# Reshaping a nanobody against a PadR family regulator

A tyrosine on a helix of the target lay where all three binding loops of a nanobody met. That target was a PadR family transcriptional regulator from unclassified Desulfurococcales, possibly just one domain of it. All structures and binding effects described here were computed, not measured.

Target sequence: MPARNVLVRLERKLTVENLWLFIIASLLEGPTYAYDVRRRIRKYFGFSPSTITLYAVIYMLRREGLIRVASEQPKTYGVTEDGARALAEAVRYLEVSVDRIRGLMKRCSCTEGGGARPSS

Starting nanobody: QVQLVESGGGLVQAGGSLRLSCAASRRTDSIAFMAWFRQAPGKEREFVAKITWEDGSTTYGDSVKGRFTISRDKGKNTVYLQMDSLKPEDTAVYYCAALEFRRRGGFLGFRVYWGQGTQVTVSS

Predicted complex (target, then binder):
């Protein structure tokens, strides 16, 4: 598998397949309507979801109680306490994963110079 | 897998009407909403309308508000787009879309299905 393909897959997994992260993050500054959520995501994160994907994830987040309708005319969405908590936990999970990978990268650099090997 | 089949496109004079249909190949219990998009030559695909499957609530693109009406028949697994007061700028290929929620191992995901499209041409 070419290295380019795995990086494209990683980007897709972290953005479109986890769009909920970016929707909730974009709502932290206050409730807004769906087209403005798309604008905030582009502004803060440098990508723009398709209209159908945006509505899909908004529907899912409402159903899971992670966002709520804040007003009806115009229809706006706001983050719930559960949504904010879910975002915080997701951020923590990502930080831990990165730290663990980085740690192994340092060990690999440290051990290639012929260091002593642990006995089993 | 869901297959979507559009019909009802054609040639019509400005000021006229058309009704598009989009039938889903199987039961739509897991469908969250269905929608219409359109694409004119040289332009990006544009949102036209959506209808939430369960409660029937609708949303329209600004360029079609007041002229187009989306509706559904749950028994026929079909969504409709009634297009009135048609203008030459409504000329496009119209695509039906359906969003399906899927649970797998406790994970909630979704899948988008697209129809092949149907041509609508509005002559001045």
């Amino acid at each position: 598998m070419p290295a380019r393909n795995v990086l494209v897959r990683l980007e897709r997994k972290l953005t479109v397949e986890n769009l909920w992260l970016f929707i909730i993050a974009s709502l932290l500054e206050g409730p807004t309507y769906a087209y403005d959520v798309r604008r905030r995501i582009r502004k803060y994160f440098g990508f723009s979801p398709s209209t159908i994907t945006l509505y899909a994830v908004i529907y899912m987040l409402r159903r899971e109680g992670l966002i709520r309708v804040a007003s009806e005319q115009p229809k706006t969405y706001g983050v719930t306490e559960d949504g904010a908590r879910a975002l915080a936990e997701a951020v923590r999970y990502l930080e831990v994963s990165v730290d663990r990978i980085r740690g192994l990268m340092k060990r690999c650099s440290c051990t290639e110079g012929g260091g002593a090997r642990p006995s089993s | 897998q869901v297959q979507l089949v559009e019909s009802g496109g054609g040639l019509v004079q400005a000021g006229g009407s058309l009704r598009l249909s989009c039938a889903a190949s199987r039961r739509t219990d897991s469908i969250a909403f269905m929608a219409w998009f359109r694409q004119a030559p040289g332009k990006e695909r544009e949102f036209v309308a959506k209808i939430t499957w369960e409660d029937g609530s609708t949303t329209y693109g600004d360029s079609v508000k007041g002229r187009f009406t989306i509706s559904r028949d749950k028994g026929k697994n079909t969504v409709y787009l009634q297009m009135d007061s048609l203008k030459p700028e409504d000329t496009a290929v119209y695509y039906c879309a359906a969003l399906e929620f899927r649970r797998r191992g406790g994970f909630l995901g979704f899948r988008v299905y697209w129809g092949q499209g149907t041509q609508v041409t509005v002559s001045s």

Numbering runs sequentially along each chain, with no antibody scheme. The tyrosine, target Tyr59, belonged to a largely hydrophobic stretch that included Ile52, Tyr55, Ala56 and Met60, followed by the charged Arg62, Arg63 and Glu64. Each variant was built from the best design so far, called the working design, and compared with it. Swaps always refer to the nanobody.

## 1. T52D

Thr52, in CDR2, rested against target Tyr59. Our calculations indicated that T52D was neutral toward complex formation. The aspartate only grazed the ring, suggesting that the threonine's contact contributed little. The starting nanobody remained the working design.

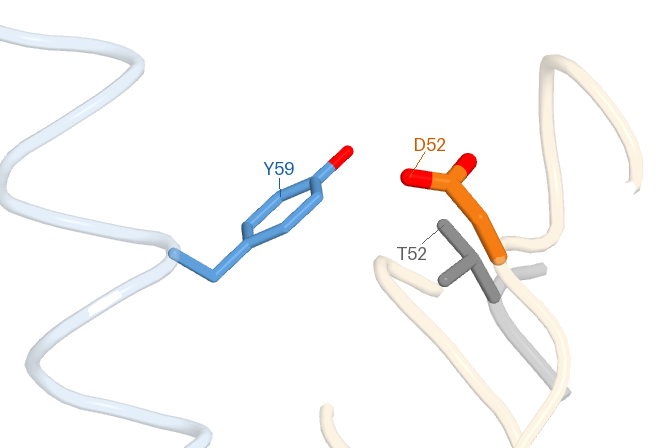
T52D beside target Tyr59, with the old side chain in gray, the new one in orange and target residues in blue. Here and below, any dashes link polar atoms that lie close in one sampled model; a bond that most other predictions lack is treated as absent in the text.

## 2. F101V

Phe101, in CDR3, lay against target Tyr59 and Met60. The predicted affinity of the F101V variant came out ahead, and it became the working design.

Valine still reached Tyr59 but left Met60. The nanobody's Phe33 also lost target Ala56, and its Phe110 lost target Val57. These losses do not explain a gain, though a compact hydrophobic group may have fitted beside the tyrosine more easily than a ring.

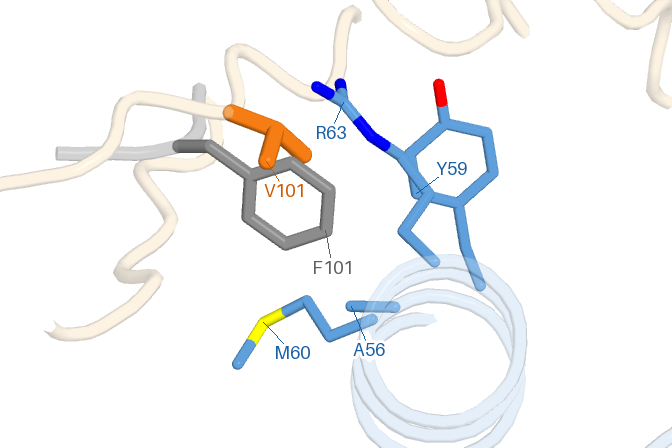
F101V with target Ala56, Tyr59, Met60 and Arg63.

## 3. F33I and L108H

Phe33, in CDR1, covered target Ile52 and Tyr55, while Leu108, in CDR3, met target Met60 and Glu64. The double variant's modelled binding fell far short of the working design's, and both swaps were dropped.

No reliable bound arrangement emerged. Isoleucine lacks the flat face of phenylalanine, and histidine is more polar than leucine, so either swap, or both, could have been responsible.

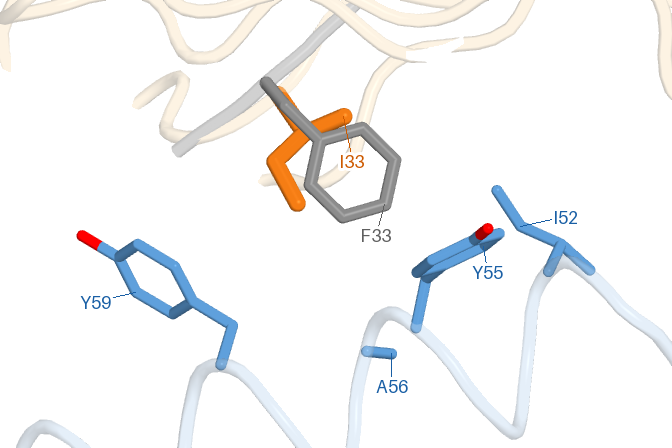
F33I, with the variant laid onto the earlier design's pose, near target Ile52, Tyr55, Ala56 and Tyr59.

## 4. L108V

Leu108 lay along target Met60, Arg63 and Glu64. With L108V applied, binding was predicted to be greatly reduced, so leucine stayed.

The variant could not be placed on the target with confidence, leaving no contacts to interpret. Valine is hydrophobic like leucine, but it branches next to the backbone and may have disturbed the shape of CDR3.

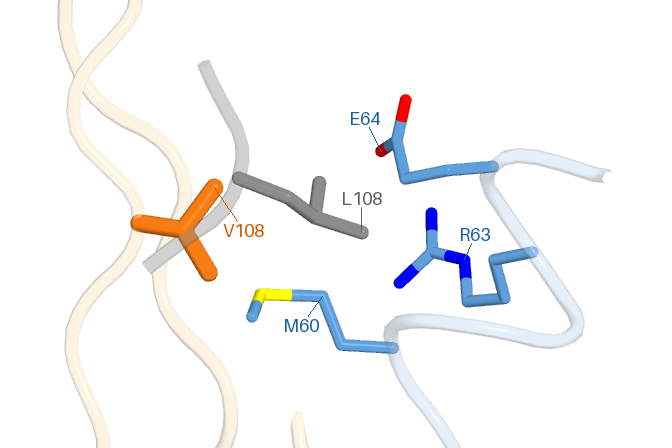
L108V with target Met60, Arg63 and Glu64.

## 5. A32G

Ala32, in CDR1, pressed against target Tyr59. Our calculations indicated that A32G strongly favored complex formation, and the swap joined F101V in the working design.

Glycine itself hardly met the tyrosine. However, the nanobody's Phe33 and Leu99 now both reached it, and Phe33 regained target Ala56. Removing a methyl group probably let larger neighbors settle around the ring, perhaps helped by glycine's flexible backbone.

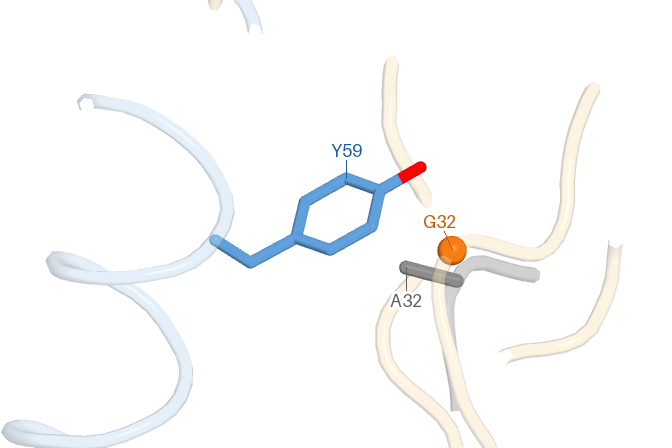
A32G beside target Tyr59.

## 6. G32V

Gly32 made only glancing contact with target Tyr59. The computed affinity of the G32V variant came out far behind, and glycine was retained.

The model found no trustworthy binding position. If even alanine had crowded the tyrosine, a larger, branched side chain would be expected to crowd it more.

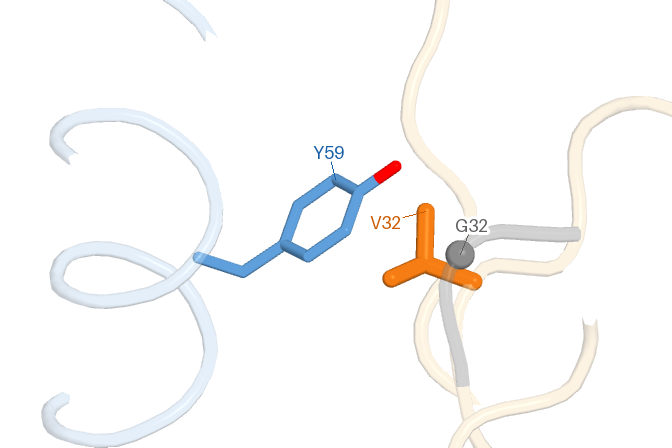
G32V beside target Tyr59.

## 7. T52V

Thr52 by now only brushed target Tyr59. The T52V variant's predicted binding paralleled that of the working design, which was left unchanged.

Valine brushed the ring just as lightly. It resembles threonine with a methyl in place of the hydroxyl, so neither the hydroxyl nor added hydrophobicity appeared to matter much here.

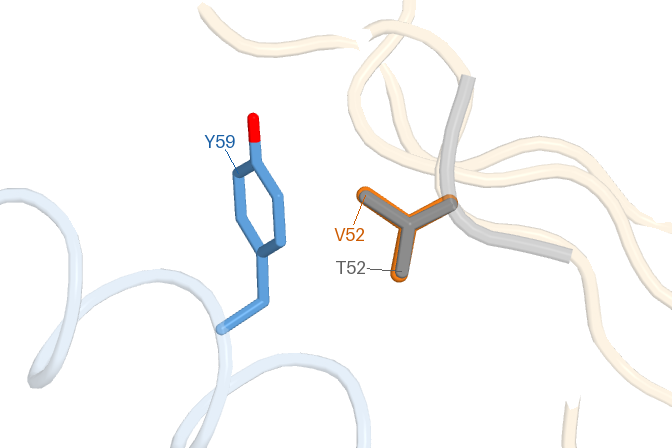
T52V beside target Tyr59.

## 8. S30D and G32F

Ser30, in CDR1, had no lasting partner on the target, and Gly32 skimmed target Tyr59. With S30D and G32F applied, modelled binding was sharply reduced, and neither was kept.

The complex could not be modelled reliably. A bulky ring at position 32 was the likelier cause, given the result with valine, but an effect of the new charge at position 30 could not be excluded.

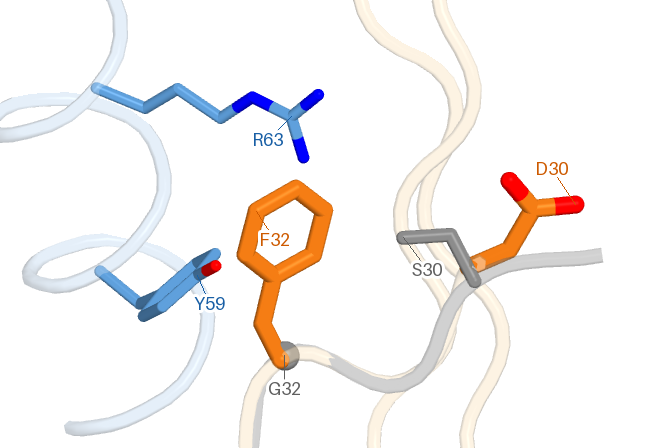
G32F and S30D, with the variant laid onto the earlier design's pose, near target Tyr59 and Arg63.

## 9. F33K

Phe33 spanned target Ile52, Tyr55, Ala56 and Tyr59. Our calculations indicated that F33K strongly disfavored complex formation, so phenylalanine stayed.

No dependable pose was found. Lysine would put a flexible, charged chain on a hydrophobic patch with no acidic partner, probably sacrificing the ring's broad contact while paying to shed water.

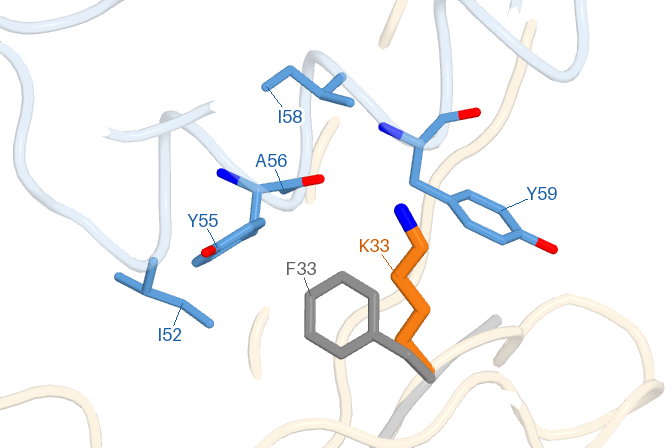
F33K, with the variant laid onto the earlier design's pose, near target Ile52, Tyr55, Ala56, Ile58 and Tyr59.

## 10. T52D and L108N

Thr52 sat at the fringe of target Tyr59, and Leu108 lay against target Met60, Arg63 and Glu64. The predicted affinity of this double variant came out ahead, and both swaps entered the working design.

Asp52 formed a salt bridge with target Arg62, while Asn108 had no persistent target contact. The nanobody's Phe107 now lay against target Trp20, Met60 and Leu61, and its Phe110 lost contact with target Val57. CDR3 seemed to have rearranged, with Phe107 taking over from the leucine. Asparagine's polarity and tolerance of turns may have allowed what valine did not.

Neither swap could be credited alone: T52D had been neutral in an earlier background, and L108N was not tried separately.

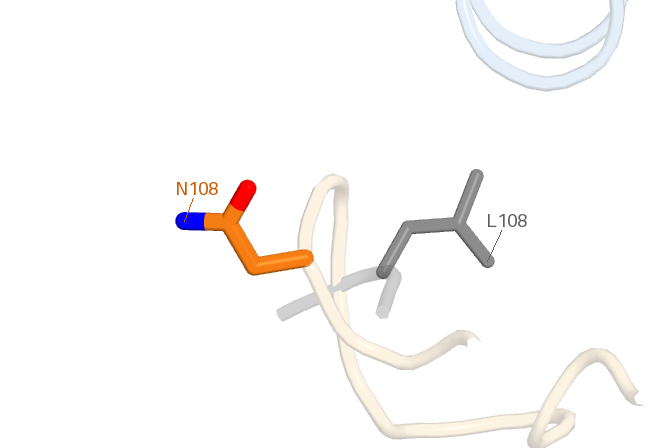
L108N, with the old binder laid onto the new pose and no target residue close enough to be drawn.

## 11. F110Y

Phe110, in CDR3, sat on target Ala56 and Met60. The F110Y variant's modelled binding matched that of the working design, and the swap was not adopted.

Tyrosine kept the same partners. The ring apparently did the work, and the added hydroxyl was accommodated without evident benefit.

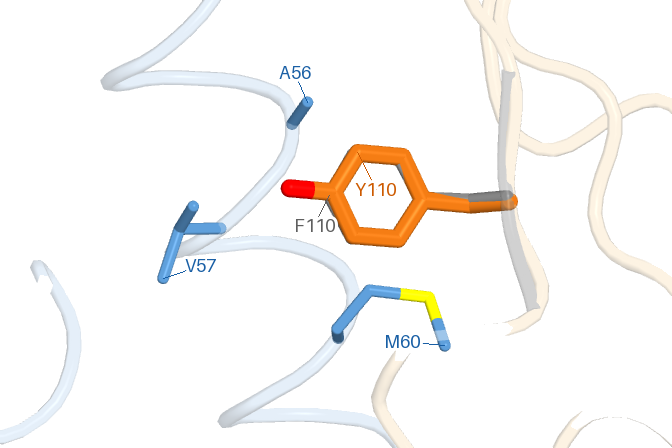
F110Y with target Ala56, Val57 and Met60.

## 12. G32I and F107L

Gly32 just grazed target Tyr59, while Phe107, in CDR3, touched target Trp20, Met60, Leu61 and Glu64. With G32I and F107L applied, binding was predicted to be much weaker, and the pair was discarded.

Leu107 kept the phenylalanine's partners, and the nanobody's Phe110 regained target Val57. Ile32 leaned on Tyr59, but Phe33 lost both that tyrosine and target Ala56, and the bridge from Asp52 to target Arg62 disappeared. Isoleucine may have propped the interface open, although this pair alone could not separate the two swaps.

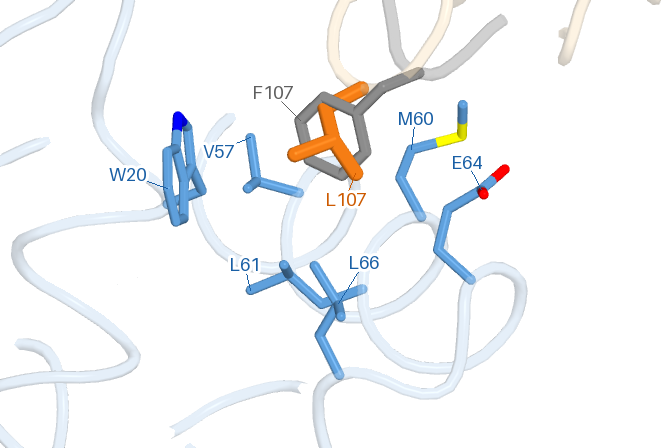
F107L with target Trp20, Val57, Met60, Leu61, Glu64 and Leu66.

## 13. R111K

Arg111, in CDR3, made no sustained contact with the target. Our calculations indicated that R111K left complex formation essentially unaffected, and arginine was retained.

Lysine found no partner either. Exchanging one positive side chain for another away from the contact surface presumably changed little.

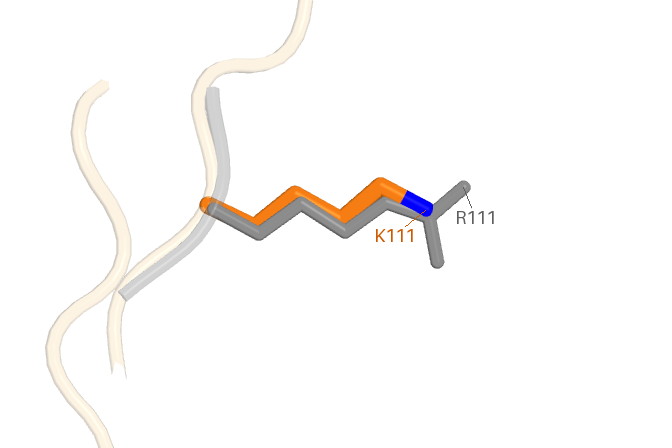
R111K, with no target residue close enough to be drawn.

## 14. F33P and L99V

Phe33 covered target Ile52, Tyr55, Ala56 and Tyr59, and Leu99, in CDR3, shared the latter two. The computed affinity of the double variant came out far behind, so both original residues stayed.

Pro33 reached only Tyr59, while Val99 touched Ile52 and Ala56 but left the tyrosine. Elsewhere, the nanobody's Asp52 met target Tyr59, Phe107 met target Leu66, and Asn108 met target Glu17. These additions apparently did not make up for thinner coverage of the central patch. Losing Phe33 was a plausible cause, but L99V may have contributed.

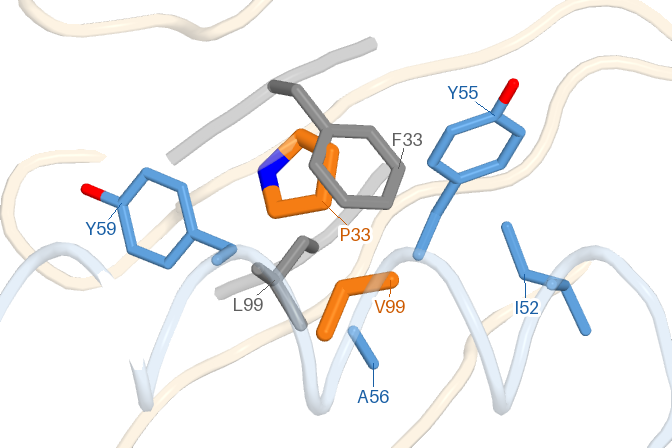
F33P and L99V with target Ile52, Tyr55, Ala56 and Tyr59.

## 15. F107L

Phe107 rested on target Trp20, Met60, Leu61 and Glu64. The F107L variant's predicted binding was on a par with that of the working design, which stayed as it was.

Leucine held those contacts and added target Leu66, while the nanobody's Phe110 regained target Val57. This patch seemed to accept a sizeable hydrophobic group whether aromatic or not. The result also pointed to G32I as the main liability in variant 12.

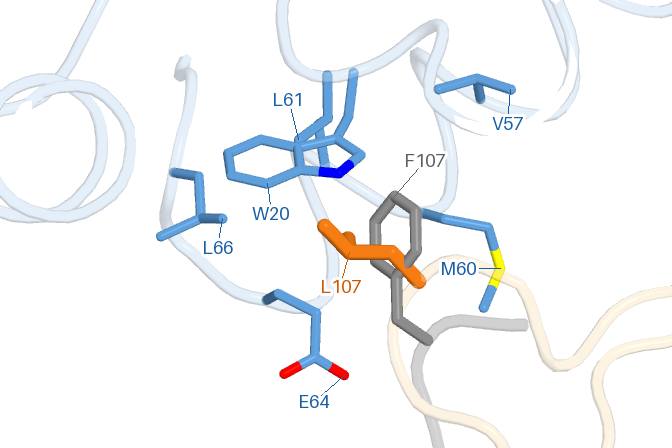
F107L with target Trp20, Val57, Met60, Leu61, Glu64 and Leu66.

## What the predictions favor for this target

The best design overall was variant 10, carrying A32G, T52D, F101V and L108N. It was predicted to bind far better than the starting nanobody, with a confidently modelled interface.

Final nanobody: QVQLVESGGGLVQAGGSLRLSCAASRRTDSIGFMAWFRQAPGKEREFVAKIDWEDGSTTYGDSVKGRFTISRDKGKNTVYLQMDSLKPEDTAVYYCAALEVRRRGGFNGFRVYWGQGTQVTVSS

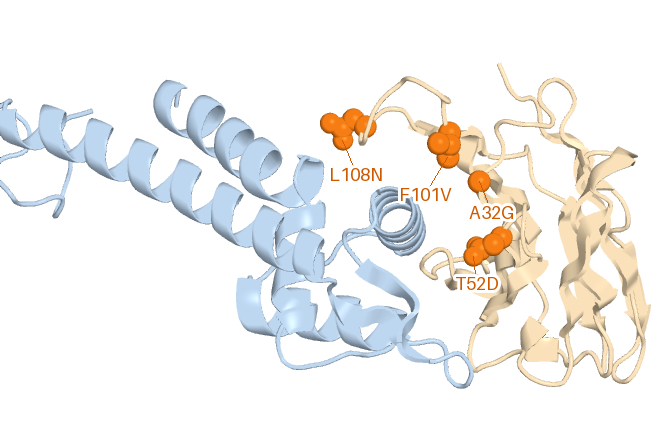
The whole final complex, with the target in pale blue, the nanobody in pale orange and side chains that differ from the start as orange spheres.

The predictions favored leaving room around target Tyr59, with glycine at nanobody position 32 and a compact valine at 101. This went with close hydrophobic coverage by the nanobody's Phe33 and Leu99, the former extending over target Ile52, Tyr55 and Ala56.

Toward target Met60, they favored substantial hydrophobic side chains: phenylalanine or leucine at nanobody position 107, also facing target Trp20 and Leu61, and phenylalanine or tyrosine at 110. Aspartate at 52, opposite target Arg62, was favored in combination with asparagine at 108.

Other nanobody residues completed the modelled interface but were never varied. Phe37, Phe47, Lys50, Val112 and Trp114 together covered target Thr51, Ile52 and Tyr55, and Ser57 hydrogen-bonded to target Lys75.

The predictions argued against bulk at nanobody position 32, valine at 108 and giving up the ring at 33, although only lysine was tried there alone. Above all, they favored a binder that clears space for the target's central tyrosine and surrounds it with well-fitted hydrophobic groups.